User: How does a small helical binder cover a greasy patch that is ringed by charged side chains? That is the problem at this site on the dual-action ribosomal maturation protein DarP.

Target: MNKKVVEVVEDEISKSQIKRDAEALKLVGRELVALNKKQLAQIPASESLFHAISVAHKISGKHEALRRQIQYIGKVLRTEDIDVIQTALDKLNNKHQQLTHATQNLELLRDQLIELGDNKVEQLLVEYPQLDRQKLRQLVRQANKEKKLEKPAKAAKDLFTYLKPICL

Starting minibinder: DEEEDEEEAKERAGLIAFLAKDLIKEKGGSDPEEAEELAAEIEEKWEEYKGEYGEPYISFKDAYKELEKELKQ

Computed backbone of the complex, before any changes:
């Protein structure tokens, strides 16, 4: 029941109705304002739209002014190619979800390494032979020791940081 | 690769939280105090991810979905 309401909102955003629905355009506007500079650079939009978003960022702490600026952005969006903008937003959201899942999987791998030790290390080295066996074993053993002694998990953090550029 | 510094990332998390909360209030039928509480959780999740493992930023769409789910339970 609650999932159905959320899906209806998402369907309206992804359907051509978004071109004709003032509330749907405000929703797109909120999504655009939430983007950082790197993400905004990937949106194919007019200079008028980018300027309106930059104003929203400047006034973001002034909630009433921001609310009015979101309404204005919704009106500016009426003259934009909304299908192209929505496609770009969908790509950004999909990349974010993929990265979130990959990060969670990497956290699970880290925890398995710490719990299972050398057996899991050898399995991982088959899949990722570019990992340094000695460094990996050292980090895993230290992380296990820190966990058993209830010390801050410094080695677990270092292990994750080491794995990330290779396994993620 | 321009990295957002910690201050900019915190400001963006706050912006995302406000935008999600504001949308929920605009749709009506929600306790404003509960919406405020859940928006604070979005900011907390941001700090939890960014400071520990360099996790990706929370998106507005994710924040809105989480708030809507929590309010309907």
């Amino acid at each position: 029941m609650n999932k159905k309401v959320v899906e209806v909102v998402e369907d309206e955003i992804s359907k051509s109705q978004i071109k004709r629905d003032a509330e749907a355009l405000k929703l797109v506007g909120r999504e655009l304002v939430a983007l950082n500079k790197k993400q905004l650079a990937q949106i194919p939009a007019s200079e008028s739209l980018f300027h309106a978003i930059s104003v929203a960022h400047k006034i973001s702490g002034k909630h009433e002014a921001l609310r009015r600026q979101i309404q204005y952005i919704g009106k500016v969006l009426r003259t934009e190619d909304i299908d192209v903008i929505q496609t770009a937003l969908d790509k950004l959201n999909n990349k974010h979800q993929q990265l979130t899942h990959a990060t969670q999987n990497l956290e699970l791998l880290r925890d398995q390494l710490i719990e299972l030790g050398d057996n899991k290390v050898e399995q991982l080295l088959v899949e990722y032979p570019q990992l340094d066996r000695q460094k990996l074993r050292q980090l895993v053993r230290q992380a296990n020791k820190e966990k058993k002694l209830e010390k801050p998990a410094k080695a677990a953090k270092d292990l994750f940081t080491y794995l990330k550029p290779i396994c993620l | 690769d321009e990295e957002e510094d910690e201050e900019e990332a915190k400001e963006r998390a706050g912006l995302i939280a406000f935008l999600a909360k504001d949308l929920i209030k605009e749709k009506g039928g929600s306790d404003p105090e509960e919406a405020e509480e859940l928006a604070a959780e979005i900011e907390e999740k941001w700090e939890e991810y960014k400071g520990e493992y360099g996790e990706p930023y929370i998106s507005f769409k994710d924040a809105y979905k989480e708030l809507e789910k929590e309010l309907k339970q």

Expert: It has to match both kinds of chemistry. The target's Leu27, Val33, Ala34, Leu66 and Ile70 offer nonpolar surface, while its Lys26, Arg30 and Arg67 offer positive charge. Every structure and binding outcome discussed here is computed, with nothing measured.

User: The binder's Lys72, in helix 3, has no steady contact with the target. What does Lys72Leu do?

Expert: It makes a far poorer predicted binder, so the starting design remains the incumbent. The variant cannot be placed reliably on the target, and the contacts do not explain why.

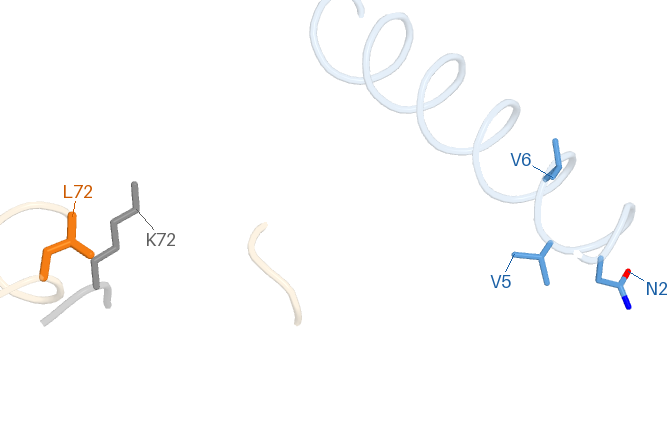
Lys72Leu with target Asn2, Val5 and Val6, showing the old side chain in gray, the new in orange and target residues in blue. Each close-up shows one of several predicted models, with close polar atoms joined by dashes; the text goes by what most predictions agree on, which may be fewer bonds.

User: Leu19, in helix 1, nestles among target Arg30, Val33, Ala34 and Ile70. How about Leu19Trp?

Expert: The result is a far poorer predicted binder, with no dependable bound arrangement. The indole is probably too bulky for a hollow that leucine already fills.

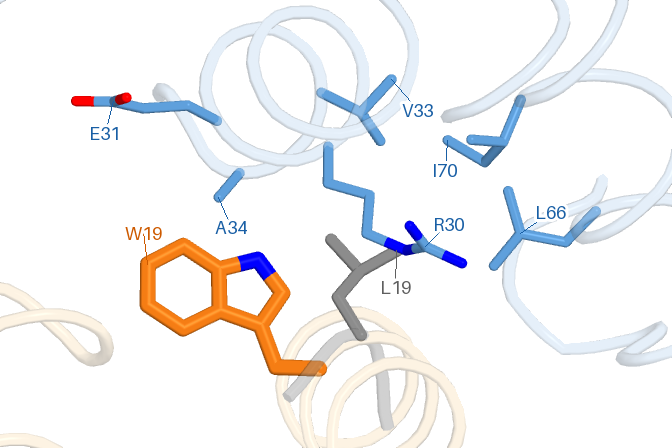
Leu19Trp overlaid on the earlier pose, with target Arg30, Val33, Ala34 and Ile70.

User: One turn along, Leu23 rests on target Arg30. What about Leu23Ala?

Expert: This is a better predicted binder and becomes the incumbent. Alanine still touches Arg30, and the binder's Tyr64 now reaches target Leu27. A smaller side chain may let the helices settle closer to the target.

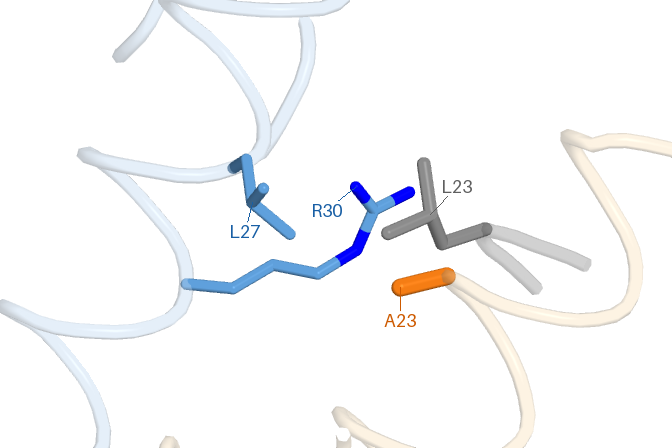
Leu23Ala with target Leu27 and Arg30.

User: Phe60, in helix 3, lies across target Leu27, Arg30, Glu31 and Ala34. How does Phe60Met fare?

Expert: It gives a poorer predicted binder and is dropped. Methionine keeps only Glu31 and Ala34, suggesting that a flexible chain covers less than a flat ring. New hydrogen bonds, from the binder's Tyr57 backbone to target Thr100 and its Ser59 to target Asn93, do not compensate.

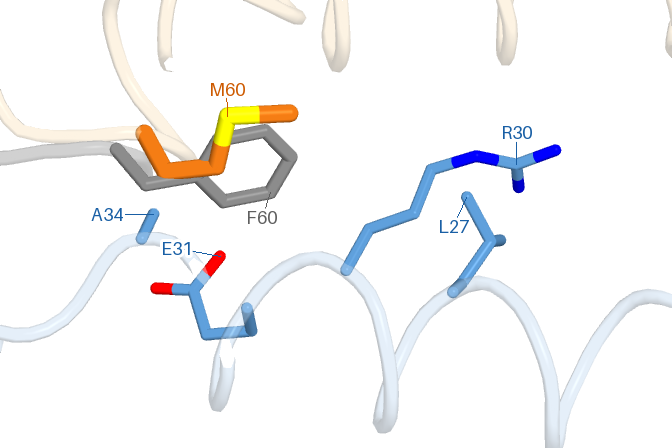
Phe60Met with target Leu27, Arg30, Glu31 and Ala34.

User: Leu15, in helix 1, touches target Val33. What happens with Leu15Tyr?

Expert: The design becomes a far poorer predicted binder, and leucine stays. No convincing complex emerges; tyrosine's ring and hydroxyl may fit badly against this nonpolar spot.

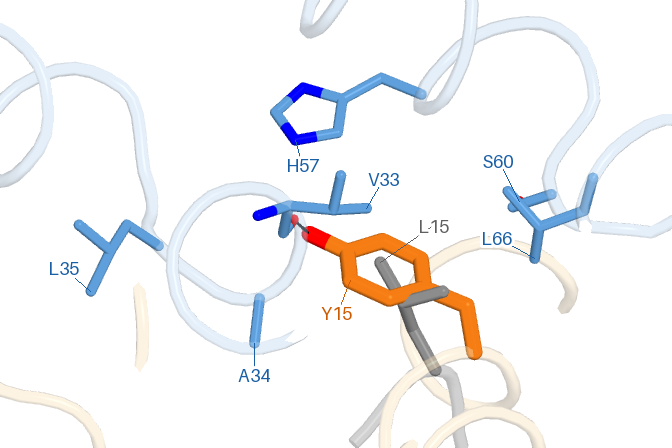
Leu15Tyr with target Val33, His57, Ser60 and Leu66.

User: Tyr49, in helix 2, makes no lasting target contact. And Tyr49Ile?

Expert: That mutation yields a better predicted binder and is carried forward alongside Leu23Ala. Isoleucine makes no lasting contact either, so the benefit may come from packing within the binder.

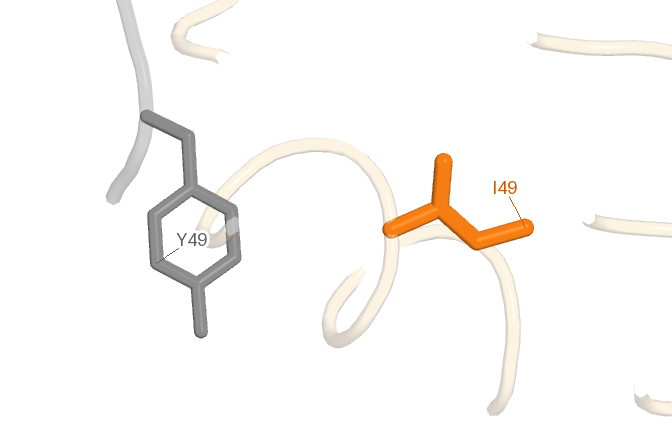
Tyr49Ile, with the old binder overlaid on the new pose.

User: Tyr64, in helix 3, leans on target Leu27. What does Tyr64Ala do?

Expert: It leaves a far poorer predicted binder, so tyrosine is retained. Alanine falls short of Leu27, and binder Ser59, Phe60 and Lys61 lose target His96, Ala34 and Asn93, respectively. Some new packing appears elsewhere, but binder Glu52 also approaches the like-charged target Glu107. The ring probably braces this side of the interface.

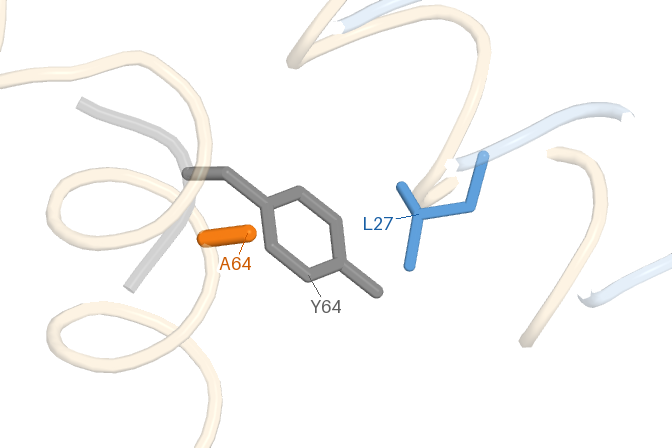
Tyr64Ala with target Leu27.

User: Asp22, in helix 1, forms salt bridges with target Arg30 and Arg67. How does Asp22Ile compare?

Expert: It is a far poorer predicted binder than the incumbent and has no trustworthy placement. Isoleucine cannot pair with either arginine, which likely leaves their charges poorly compensated.

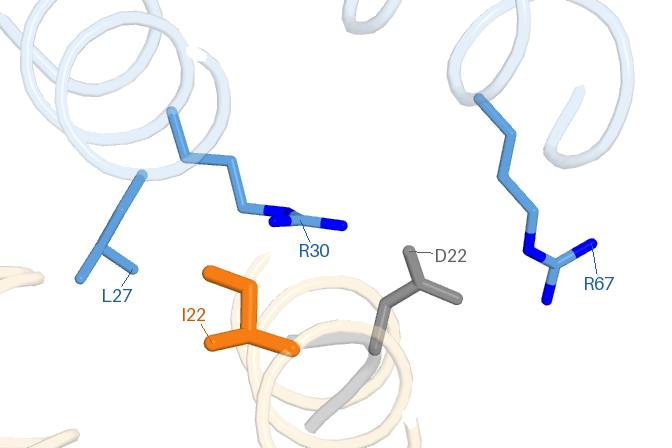
Asp22Ile overlaid on the earlier pose, with target Leu27, Arg30 and Arg67.

User: Gly51, in helix 2, has no regular partner on the target. What about Gly51Glu?

Expert: A better predicted binder results, and the mutation joins Leu23Ala/Tyr49Ile in the incumbent. Glutamate finds no regular partner either. It favors helix more than glycine does, so it may steady the fold.

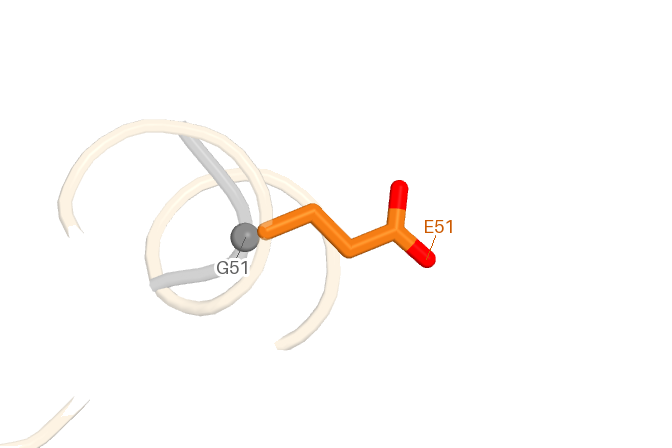
Gly51Glu in the binder.

User: Phe60 still covers target Leu27, Arg30, Glu31 and Ala34. What does Phe60Met do on this background?

Expert: Here it is a far poorer predicted binder, and is dropped again. Methionine holds Arg30 this time but still misses Leu27, while binder Phe18 loses target Arg67. Both trials suggest that spanning this surface takes the ring.

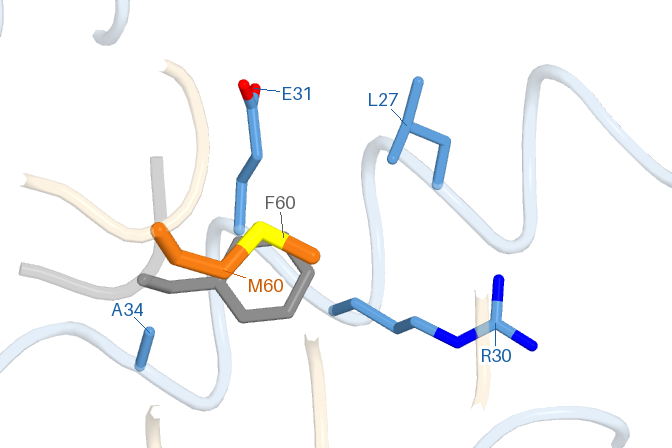
Phe60Met with target Leu27, Arg30, Glu31 and Ala34.

User: Pro56, in the loop before helix 3, initially touches target Leu99 but has no steady contact in the incumbent. And Pro56Ser?

Expert: Predicted binding is about the same, and proline stays. Serine has no steady contact either, so the interface seems to ask little of this side chain.

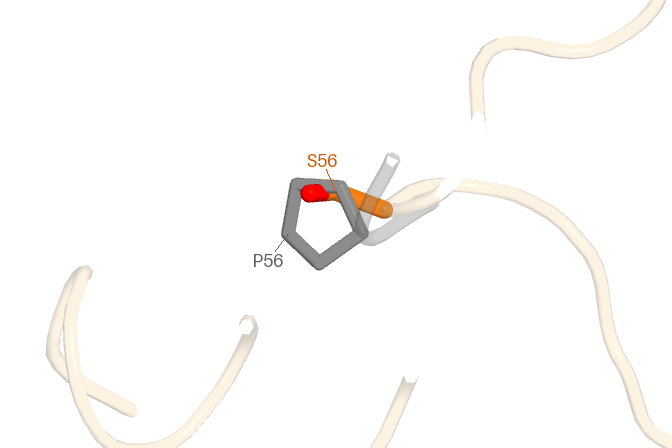
Pro56Ser in the binder.

User: Its neighbor Tyr57 hydrogen-bonds through its backbone to target His96. How does Tyr57Pro fare?

Expert: The variant is a poorer predicted binder and is set aside. The backbone bond survives, but binder Lys25 now lies near target Arg67. That repulsion, or proline's restriction of the loop, could be responsible.

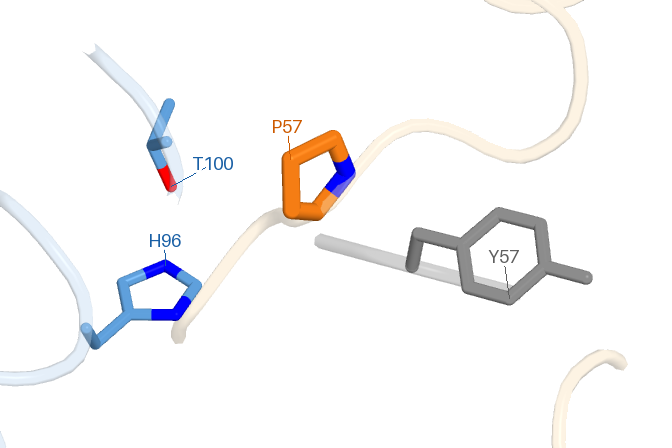
Tyr57Pro with target His96 and Thr100.

User: Back at Phe60, over target Leu27, Arg30, Glu31 and Ala34, what does Phe60Ser do?

Expert: It produces a far poorer predicted binder, with no reliable docking. Small, polar serine presumably leaves even more of that surface uncovered than methionine does.

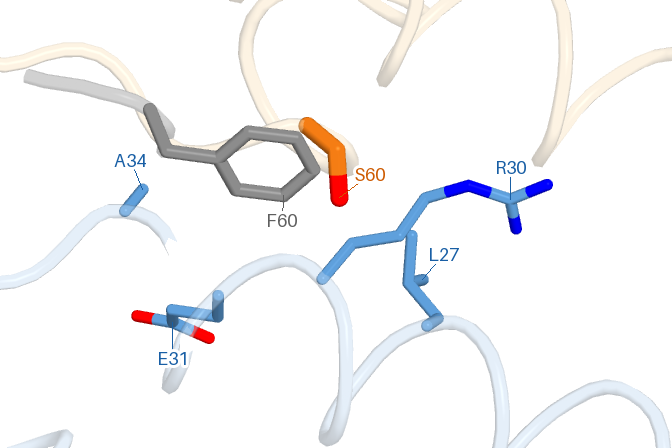
Phe60Ser overlaid on the earlier pose, with target Leu27, Arg30, Glu31 and Ala34.

User: Arg12, in helix 1, lies against target Asn36. What about Arg12Gln?

Expert: It is a comparable predicted binder, so the incumbent stands. Glutamine hydrogen-bonds to target Asn36, Gln39 and the Ala34 backbone, and binder Asp62 gains a hydrogen bond to target Gln97. Such bonds may merely replace those made with water.

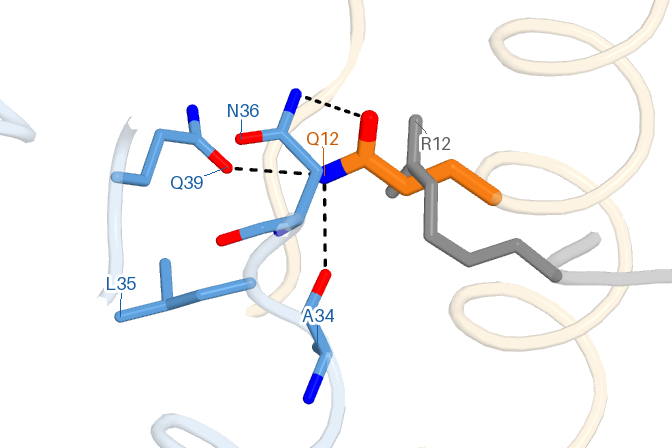
Arg12Gln with target Ala34, Asn36 and Gln39.

User: Ala23 sits against target Arg30. What happens with Ala23Asn?

Expert: That makes a far poorer predicted binder, and alanine is kept. Asparagine adds a hydrogen bond to Arg30, while binder Ser59 loses target His96 and binder Tyr53 meets target Glu107. Since leucine also trails alanine, extra bulk here probably shifts the binder's seating.

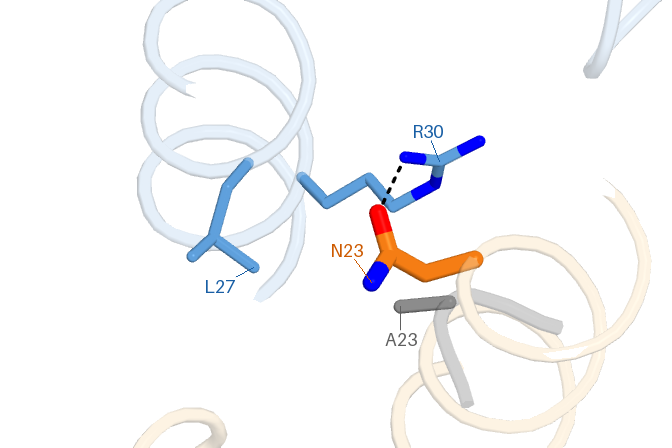
Ala23Asn with target Leu27 and Arg30.

User: Phe18, in helix 1, contacts target His63, Leu66 and Arg67. And Phe18His?

Expert: The outcome is a far poorer predicted binder, whose position on the target is uncertain. Histidine's smaller, more polar ring likely suits Leu66 and the arginine's hydrocarbon stem less well.

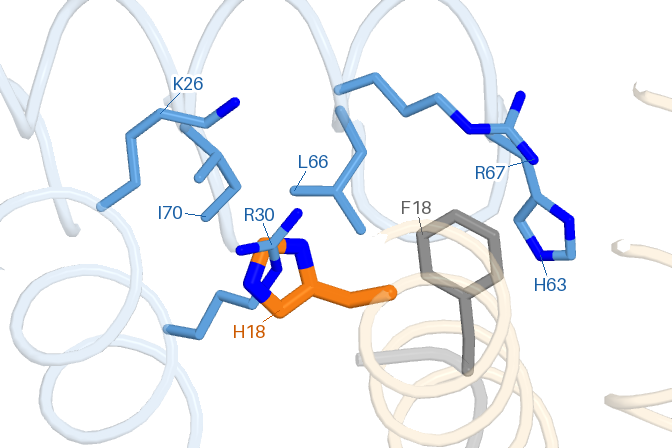
Phe18His overlaid on the earlier pose, with target His63, Leu66 and Arg67.

User: Which design comes out best overall?

Expert: Leu23Ala/Tyr49Ile/Gly51Glu, a far better predicted binder than the start, with a confidently modelled interface.

Final sequence: DEEEDEEEAKERAGLIAFLAKDAIKEKGGSDPEEAEELAAEIEEKWEEIKEEYGEPYISFKDAYKELEKELKQ

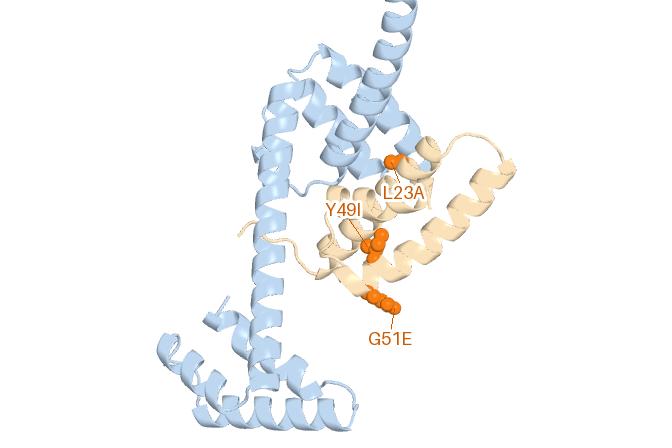
The final complex, with the target pale blue, the binder pale orange and the side chains that differ from the start as orange spheres.

User: So what does this target want from a binder?

Expert: The predictions favor closely fitted nonpolar side chains: binder Leu15 and Leu19 around target Val33, Phe18 against target Leu66, and the rings of Phe60 and Tyr64 over target Leu27. Beside these they favor an acid at binder position 22, bridging target Arg30 and Arg67. Binder Glu26 also pairs with target Lys26 and Arg30, though no trial tests it.

In the binder, position 23 does best with small alanine, while Ile49 and Glu51 help without steady target contact, perhaps through the fold. The predictions argue against swapping the leucines at 15 and 19 for large aromatics, trading the contacting rings for smaller or more polar groups, removing the charge at 22, or placing proline at 57 or leucine at 72. Extra hydrogen bonds bring no predicted gain in these trials, so preserving the packing and salt bridges comes first.